# Design review: a minibinder against HypA

The starting design is a 68-residue minibinder whose first strand pairs with a strand of the target, the hydrogenase maturation factor HypA from Gammaproteobacteria. Every structure and effect described here is predicted, and none is measured.

Target sequence: MHELSLCDDLLGQVLALGRQHQARSIVGITVHVGGLSGVEPMLLATAFEICRVGTLAEQARLVLEPIPVRVHCNHCGIESETPNNHLQCPVCQSPDTDMVSGDELILARVELDTACV

Starting design: NAIGIEIVVRRLEIDGNEIEVILEIIKEGNKEPKYKAYIEKDGKEYPQIELTEDEYYFLLFLLKKLQQ

Computed backbone of the complex, before any changes:
Amino acid sequence: MHELSLCDDLLGQVLALGRQHQARSIVGITVHVGGLSGVEPMLLATAFEICRVGTLAEQARLVLEPIPVRVHCNHCGIESETPNNHLQCPVCQSPDTDMVSGDELILARVELDTACV
Amino acid sequence: NAIGIEIVVRRLEIDGNEIEVILEIIKEGNKEPKYKAYIEKDGKEYPQIELTEDEYYFLLFLLKKLQQ
Repeated sequence: MHELSLCDDLLGQVLALGRQHQARSIVGITVHVGGLSGVEPMLLATAFEICRVGTLAEQARLVLEPIPVRVHCNHCGIESETPNNHLQCPVCQSPDTDMVSGDELILARVELDTACV
Repeated sequence: NAIGIEIVVRRLEIDGNEIEVILEIIKEGNKEPKYKAYIEKDGKEYPQIELTEDEYYFLLFLLKKLQQ
């Protein structure tokens, strides 16, 4: 399953950060999910419920933040948010746009619990 | 004790090669934040460098300019 493989990758990054900082547990995980990332947030969340069992992240709060698609229109020069999966300028209808954001699936924040020194 | 790590990824294309620049802000309790950056290219992560706060925000600014 596509989302399960992505979850393993994201969780691997989280756990590596935990090890780097000698964390006792992972408290929170925030992931940015772009509208054109090809990732279904609900399926990713379900995959995370499976992947986290038995790891330092088992009790972690997962936050999935949707990132809207934004384009810069090369015809009219306006930067705007578009409906998901659309790269057409919503102002002038030109297909000649450059995507500014919205194709990413990125680990954006990790909260760790560590021992006091 | 709590550590919060904020992560920003900026993707650059140089001569047809994609490079990702990863920037981190590490906040531990009441300590001053630490700022780090590293590069990923072709699945390889390069060693992290520590930045001052001013260097971090300047790097973010510069990367935004380079993406446009």

Binder Asn1, Ile3, Ile5 and Ile7 form backbone hydrogen bonds with target Thr114, Leu112, Val110 and Ala108, respectively, in an antiparallel ladder. Ile3 rests against target His21, Leu112 and Thr114, Ile5 against target Leu17 and Leu112, and Ile7 against target Leu107 and Ala108. Leu17 and His21 are helical, so the interface reaches beyond the paired strand.

Binder Glu6 forms a salt bridge with target Arg109. Binder Val9 meets target Ile106, and Ile26, on the binder's second strand, leans on target His21. This design is the first incumbent, meaning the best design so far, from which each variant is made.

## Variant 1: Ile3→His/Ile5→Gln

Compared with the incumbent, Ile3→His/Ile5→Gln produces far looser predicted binding. Both binder isoleucines normally lie against target Leu112, with His21 and Leu17 alongside, and the variant has no reliable placement. Polar side chains probably suit this largely hydrophobic patch poorly, though the two mutations cannot be separated.

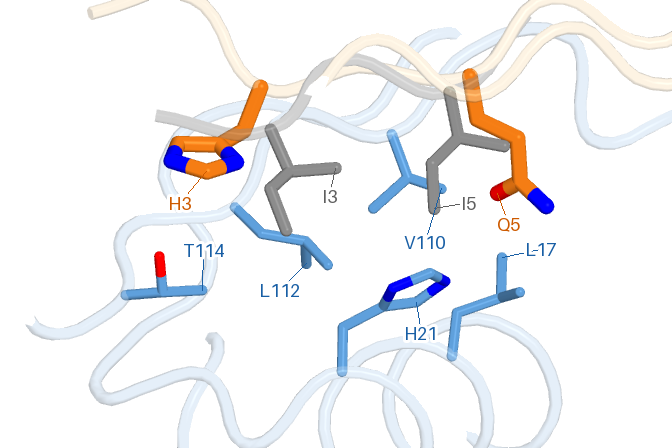
Ile3→His/Ile5→Gln is laid onto the earlier pose near target Leu17, His21 and Leu112, with old side chains gray, new ones orange and target residues blue. Only one of the repeated predictions is pictured each time, with dashes for its possible hydrogen bonds; only those that persist from model to model count as bonds in the text.

## Variant 2: Ile3→Leu/Glu24→Ala

Here Ile3→Leu/Glu24→Ala is examined, and predicted binding is diminished. Binder Leu3 keeps the isoleucine's partners, while Ala24, on the second strand, gives up a faint contact with target Leu17. Binder Ile5 also loses Leu17, as Ile7 gains it along with target Val110, and Asn1 adds a hydrogen bond to target Asp113. This repacking may fit less well, and either mutation could cause it.

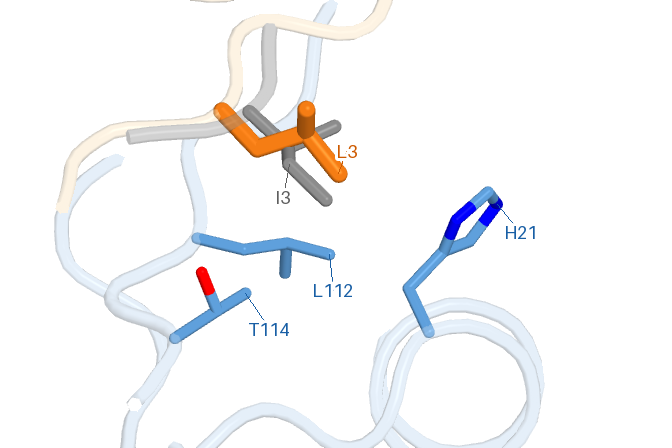
Ile3→Leu is shown with target His21, Leu112 and Thr114.

## Variant 3: Asn1→Thr/Ala2→Leu

According to the prediction, Asn1→Thr/Ala2→Leu binds about as well as the incumbent, which stays. Binder Thr1 preserves the hydrogen bonds to target Thr114, as expected for bonds made through the backbone. Leu2 only grazes target Val27 and Leu112, adding little to alanine's faint contact.

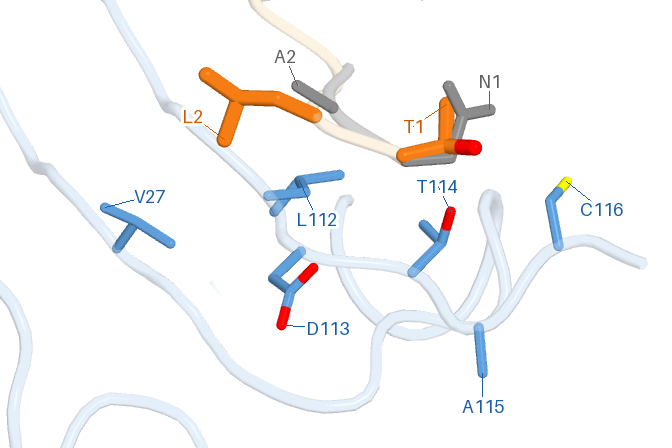
Asn1→Thr/Ala2→Leu is shown with target Val27, Leu112 and Thr114.

## Variant 4: Arg11→Lys/Glu24→Ala

The predicted effect of Arg11→Lys/Glu24→Ala on binding is strongly unfavorable. In the incumbent, first-strand Arg11 only brushes target Asp103, yet the variant yields no dependable complex despite keeping that positive charge. Variant 2 still docks with Ala24, so suspicion falls on Lys11 or the combination. The contacts do not explain so large a loss.

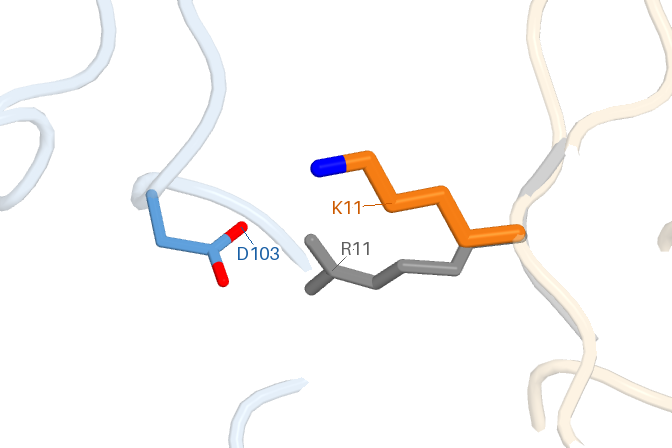
Arg11→Lys is laid onto the earlier pose beside target Asp103.

## Variant 5: Ala2→Ile/Glu6→Arg

Against the incumbent, Ala2→Ile/Glu6→Arg gives looser modelled binding. The salt bridge to target Arg109 becomes a close approach of like charges, and the binder sits differently. Its Arg6 now pairs with the backbone of target Val110 and Leu112, while Ile2 lies against target Leu107 and Val110. Repulsion, the larger hydrophobic side chain at position 2, or both may drive this shift in register.

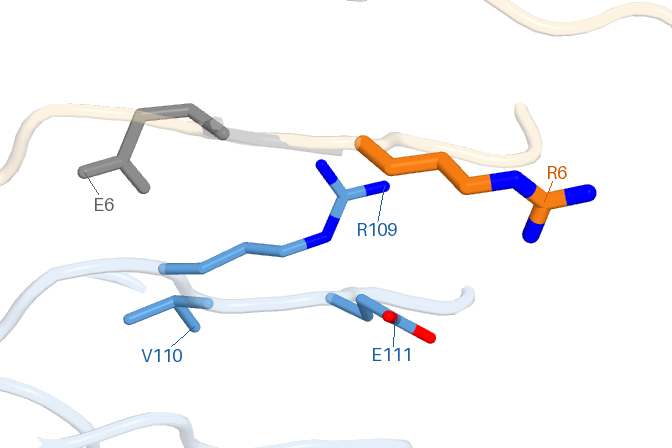
Glu6→Arg is shown near target Arg109, Val110 and Glu111, with the old binder laid onto the new pose.

## Variant 6: Ile3→Pro/Lys36→Ser

With Ile3→Pro/Lys36→Ser, predicted binding is greatly diminished, and no convincing arrangement emerges. Proline lacks an amide hydrogen and distorts strands, so it plausibly breaks the pairing of binder position 3 with target Leu112. Lys36, on the binder's third strand, only skims target Gln20 and seems the less likely cause.

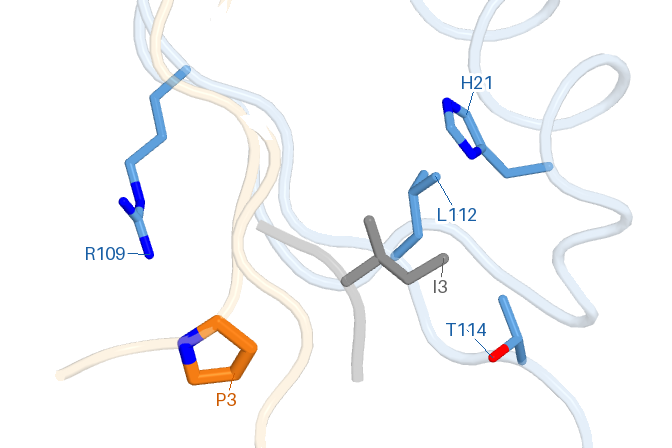
Ile3→Pro is laid onto the earlier pose near target His21, Leu112 and Thr114.

## Variant 7: Ile5→Trp/Arg11→His

Ile5→Trp/Arg11→His is predicted to bind far worse than the incumbent, and its position on the target is uncertain. Tryptophan may be too bulky for the space Ile5 fills by target Leu17 and Leu112. However, binder Arg11 is also replaced, as in variant 4, so bulk alone cannot be blamed.

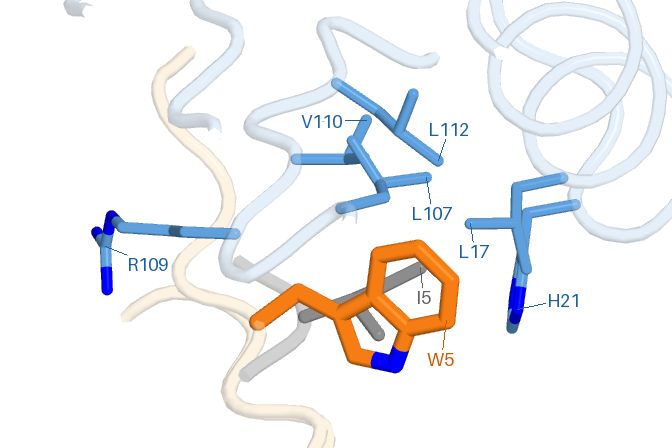
Ile5→Trp is laid onto the earlier pose among target Leu17, His21, Val110 and Leu112.

## Variant 8: Ile5→Met/Arg11→Ser

For Ile5→Met/Arg11→Ser, the computed effect is strongly unfavorable, with no trustworthy docking. Methionine still offers target Leu17 and Leu112 a hydrophobic partner, but lacks the β-branching that favors strands. Serine removes the binder's charge near target Asp103. Either change could matter.

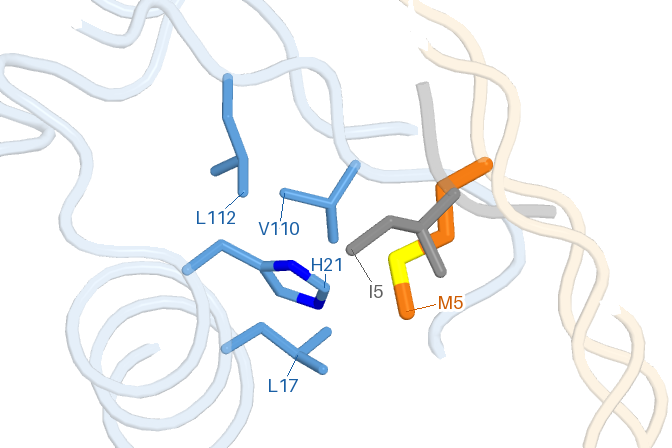
Ile5→Met is laid onto the earlier pose near target Leu17, His21, Val110 and Leu112.

## Variant 9: Asn1→His/Val9→Gln

Asn1→His/Val9→Gln produces predicted binding roughly equivalent to the incumbent's and is not carried forward. Binder His1 stays paired with target Thr114, adds a backbone hydrogen bond to Asp113 and rests against Cys116. Binder Gln9 trades valine's contact with target Ile106 for a hydrogen bond to target Gln13. Both positions may be tolerant, or a gain may cancel a loss.

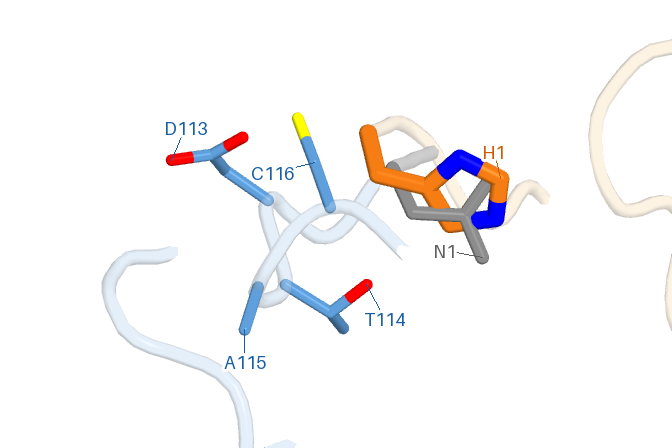
Asn1→His is shown with target Asp113, Thr114, Ala115 and Cys116.

## Variant 10: Ala2→Gly/Arg11→Ala

Here the mutations are Ala2→Gly/Arg11→Ala, and modelled binding falls sharply, leaving no well-defined complex. The original residues make only marginal contact with target Leu112 and Asp103, which does not account for the result. Glycine may loosen the strand, but the recurring loss of binder Arg11 suggests a role for arginine that its contacts do not reveal.

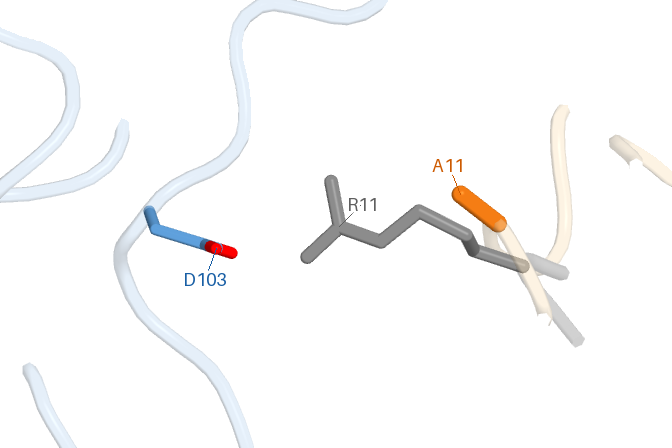
Arg11→Ala is laid onto the earlier pose beside target Asp103.

## Variant 11: Ile3→Lys/Ile5→Leu

According to the prediction, Ile3→Lys/Ile5→Leu binds far worse than the incumbent and cannot be placed with confidence. Lysine would bring a charge against target His21 and Leu112, while leucine would alter the shape presented to target Leu17. As in variant 1, the patch appears to prefer the isoleucine pair.

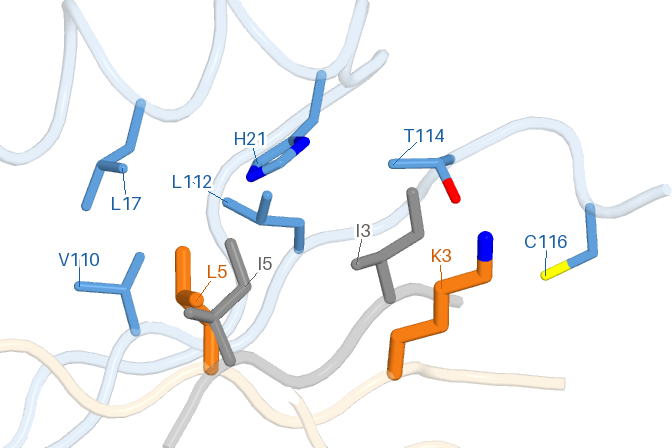
Ile3→Lys/Ile5→Leu is shown with target Leu17, His21, Leu112 and Thr114.

## Variant 12: Asn1→Val/Glu6→Gln

The expected effect of Asn1→Val/Glu6→Gln is strongly unfavorable, and the bound arrangement is unresolved. Glutamine keeps glutamate's size but cannot form the salt bridge with target Arg109. Since binder position 1 accepts threonine and histidine, the lost charge is the likelier cause, although valine is not cleared.

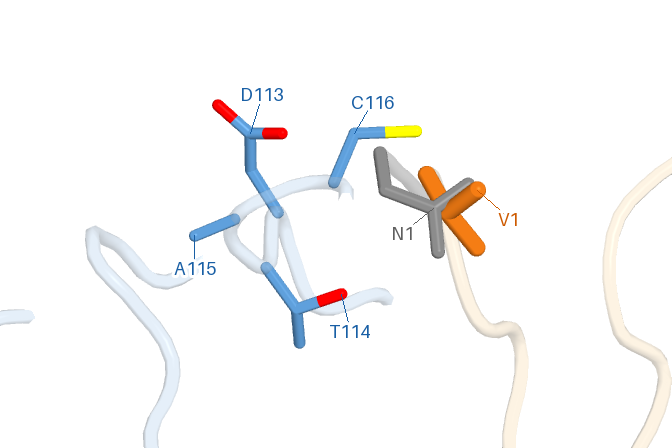
Asn1→Val is shown with target Asp113, Thr114, Ala115 and Cys116.

## Variant 13: Gly4→Thr/Glu6→Asp

Compared with the incumbent, Gly4→Thr/Glu6→Asp produces far tighter predicted binding and becomes the new incumbent. Binder Gly4 hardly reaches target Val110 and Glu111, whereas Thr4 lies against target Arg109. The shorter Asp6 gives up glutamate's packing against that arginine but keeps the salt bridge.

Threonine favors strands much more than glycine does, so it may steady the pairing while supplying contact of its own. Neither mutation is tested alone, so the gain belongs to the pair.

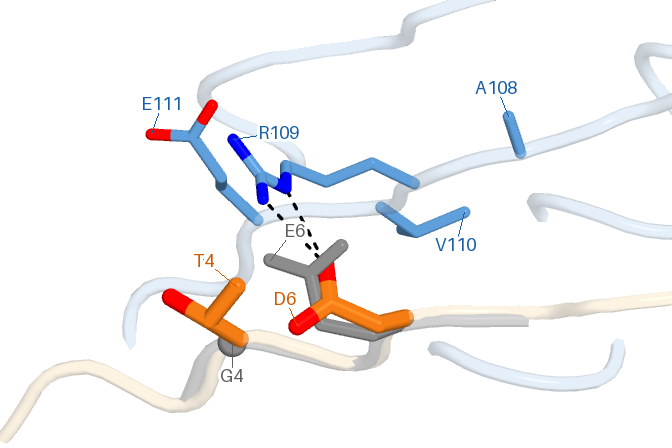
Gly4→Thr/Glu6→Asp is shown with target Ala108, Arg109, Val110 and Glu111.

## Variant 14: Ile7→Met/Ile26→His

Next comes Ile7→Met/Ile26→His, which diminishes predicted binding. Binder Met7 keeps isoleucine's contacts and extends to target Leu17, Arg109 and Val110, while His26 nearly loses touch with target His21. Reduced packing on the helix or methionine's flexibility may outweigh the wider reach.

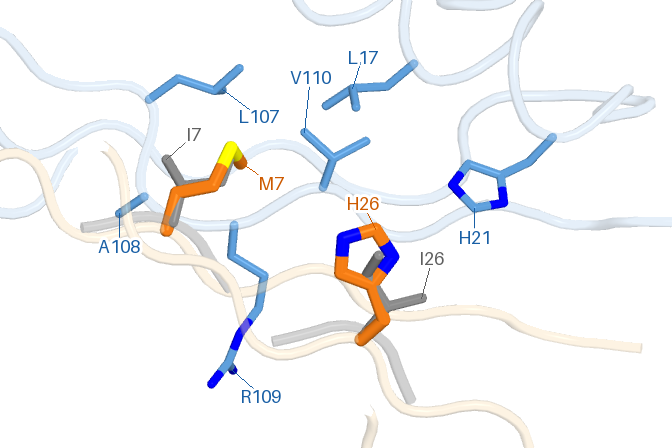
Ile7→Met/Ile26→His is shown with target Leu17, His21 and Leu107 through Val110.

## Variant 15: Thr4→Asp/Lys31→Ile

Thr4→Asp/Lys31→Ile is modelled to bind far worse than the incumbent. Binder Asp4 gains a salt bridge with target Arg109 but sits close to the like charge of target Glu111. That repulsion and aspartate's lower strand propensity may cost more than the bridge returns. Binder loop position 31 has no lasting target contact before or after, though an indirect effect is possible.

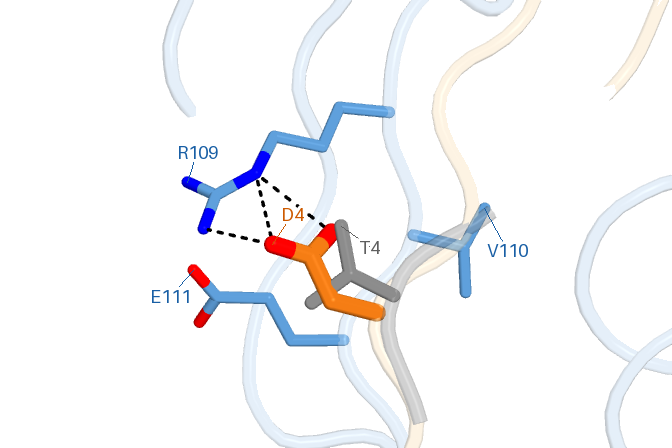
Thr4→Asp is shown with target Arg109, Val110 and Glu111.

## Variant 16: Asn1→Tyr/Ile7→Met

The computed effect of Asn1→Tyr/Ile7→Met is strongly unfavorable. Binder Tyr1 reaches target Cys116 and keeps the backbone pairing with Thr114, but loses the additional hydrogen bond there. Met7 again spreads onto target Leu17 and Arg109, and binder Ile26 comes away from target His21. Both Met7 variants lose that packing, which suggests that methionine may disturb the fit against the helix.

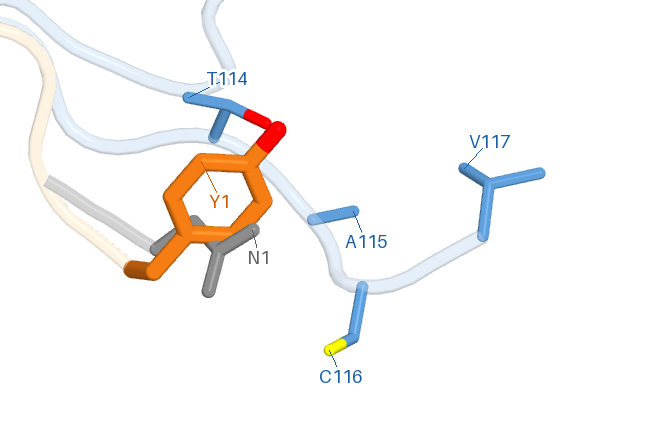
Asn1→Tyr is shown with target Thr114, Ala115, Cys116 and Val117.

## Variant 17: Asn1→Thr/Glu28→Gln

Asn1→Thr/Glu28→Gln gives much the same predicted binding as the incumbent, which is retained. Binder Thr1 again holds target Thr114 and here adds a hydrogen bond to the backbone of Cys116. Second-strand position 28 goes from no stable contact to glancing ones with target Thr114, Cys116 and Val117. These peripheral additions seem to count for little.

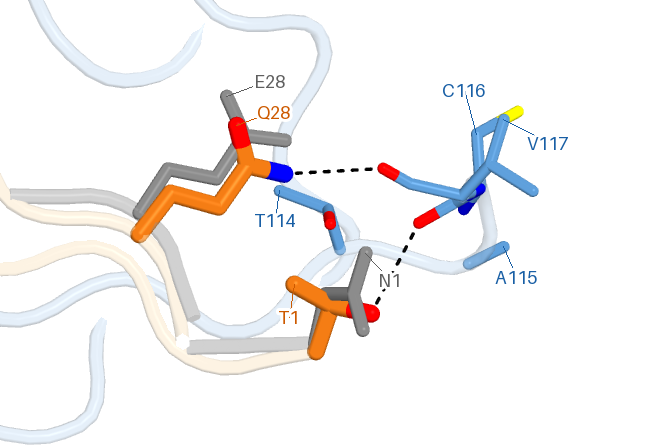
Asn1→Thr/Glu28→Gln is shown with target Thr114, Ala115, Cys116 and Val117.

## Variant 18: Ala2→Arg/Glu40→Lys

Here Ala2→Arg/Glu40→Lys is examined. Predicted binding is enhanced, and the variant becomes the incumbent. Where alanine only grazes target Leu112, binder Arg2 settles against target Val27. Third-strand position 40 makes no persistent contact in either form. The new packing may help, as may the added positive charge facing an acidic target, but neither mutation is isolated.

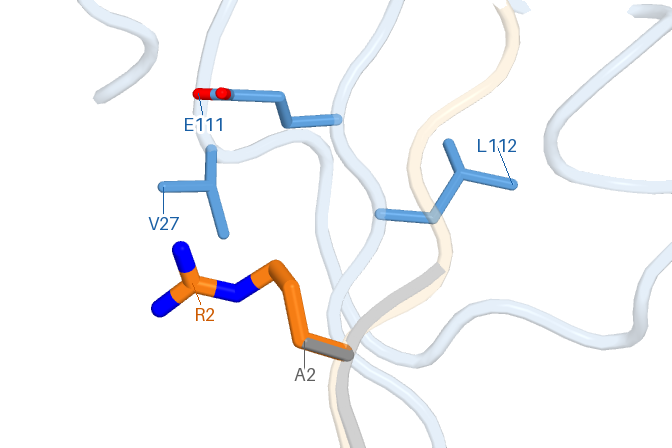
Ala2→Arg is shown with target Val27, Glu111 and Leu112.

## Variant 19: Asn1→Ser/Tyr38→Phe

According to the prediction, Asn1→Ser/Tyr38→Phe binds about as well as the incumbent, so neither mutation is kept. Binder Ser1 reproduces the backbone hydrogen bonds to target Thr114. Third-strand position 38 has no regular contact with the target, with or without its hydroxyl.

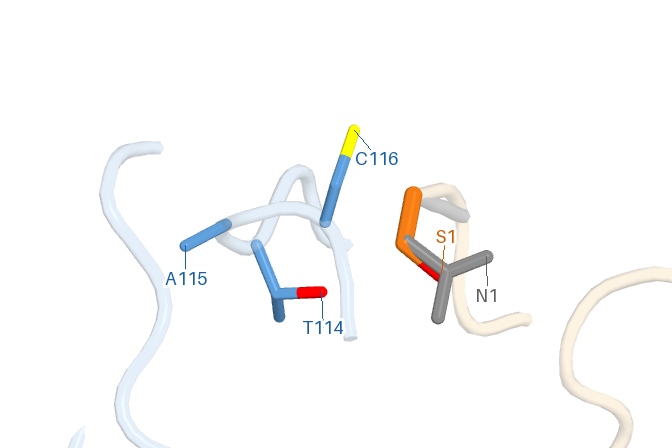
Asn1→Ser is shown with target Thr114, Ala115 and Cys116.

## Final design: Ala2→Arg/Gly4→Thr/Glu6→Asp/Glu40→Lys

The best design overall is variant 18, which includes the mutations of variant 13.

Final sequence: NRITIDIVVRRLEIDGNEIEVILEIIKEGNKEPKYKAYIKKDGKEYPQIELTEDEYYFLLFLLKKLQQ

It is predicted to bind far better than the start, with a confidently modelled interface and the original backbone ladder. Binder Ile5 now lies against target Leu17 and His21, and binder loop residue Gln48 forms a hydrogen bond with target Gln20.

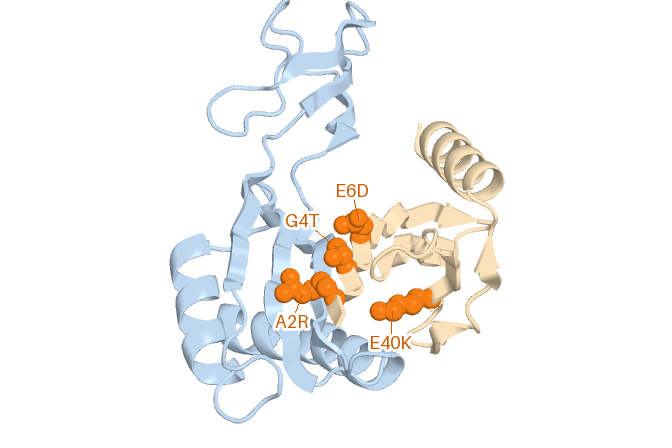
The whole final complex shows the target in pale blue and the binder in pale orange, with side chains that differ from the start as orange spheres.

## What HypA wants from a binder

The predictions favor a strand paired with target Ala108 through Thr114 by way of binder positions 1, 3, 5 and 7. They favor isoleucine at 3, 5 and 7 against the largely hydrophobic surface of the target's strand and helix, supported by Ile26 against target His21. Around target Arg109, the preferred combination is neutral, β-branched threonine at binder position 4 and aspartate at 6. Binder Arg2, beside target Val27, is favored together with Lys40.

Binder position 1 works mainly through its backbone and accepts serine, threonine or histidine, while position 9 appears to accept glutamine. Arg11 is worth keeping, because every variant without it fares far worse, for reasons the contacts leave open.

All mutations come in pairs, so these single-position preferences are inferences. On that basis, the predictions argue against polar residues or proline among the isoleucines, and against assuming that leucine, methionine or tryptophan can stand in for them. They also disfavor losing the negative charge at binder position 6 or adding one at position 4, next to target Glu111.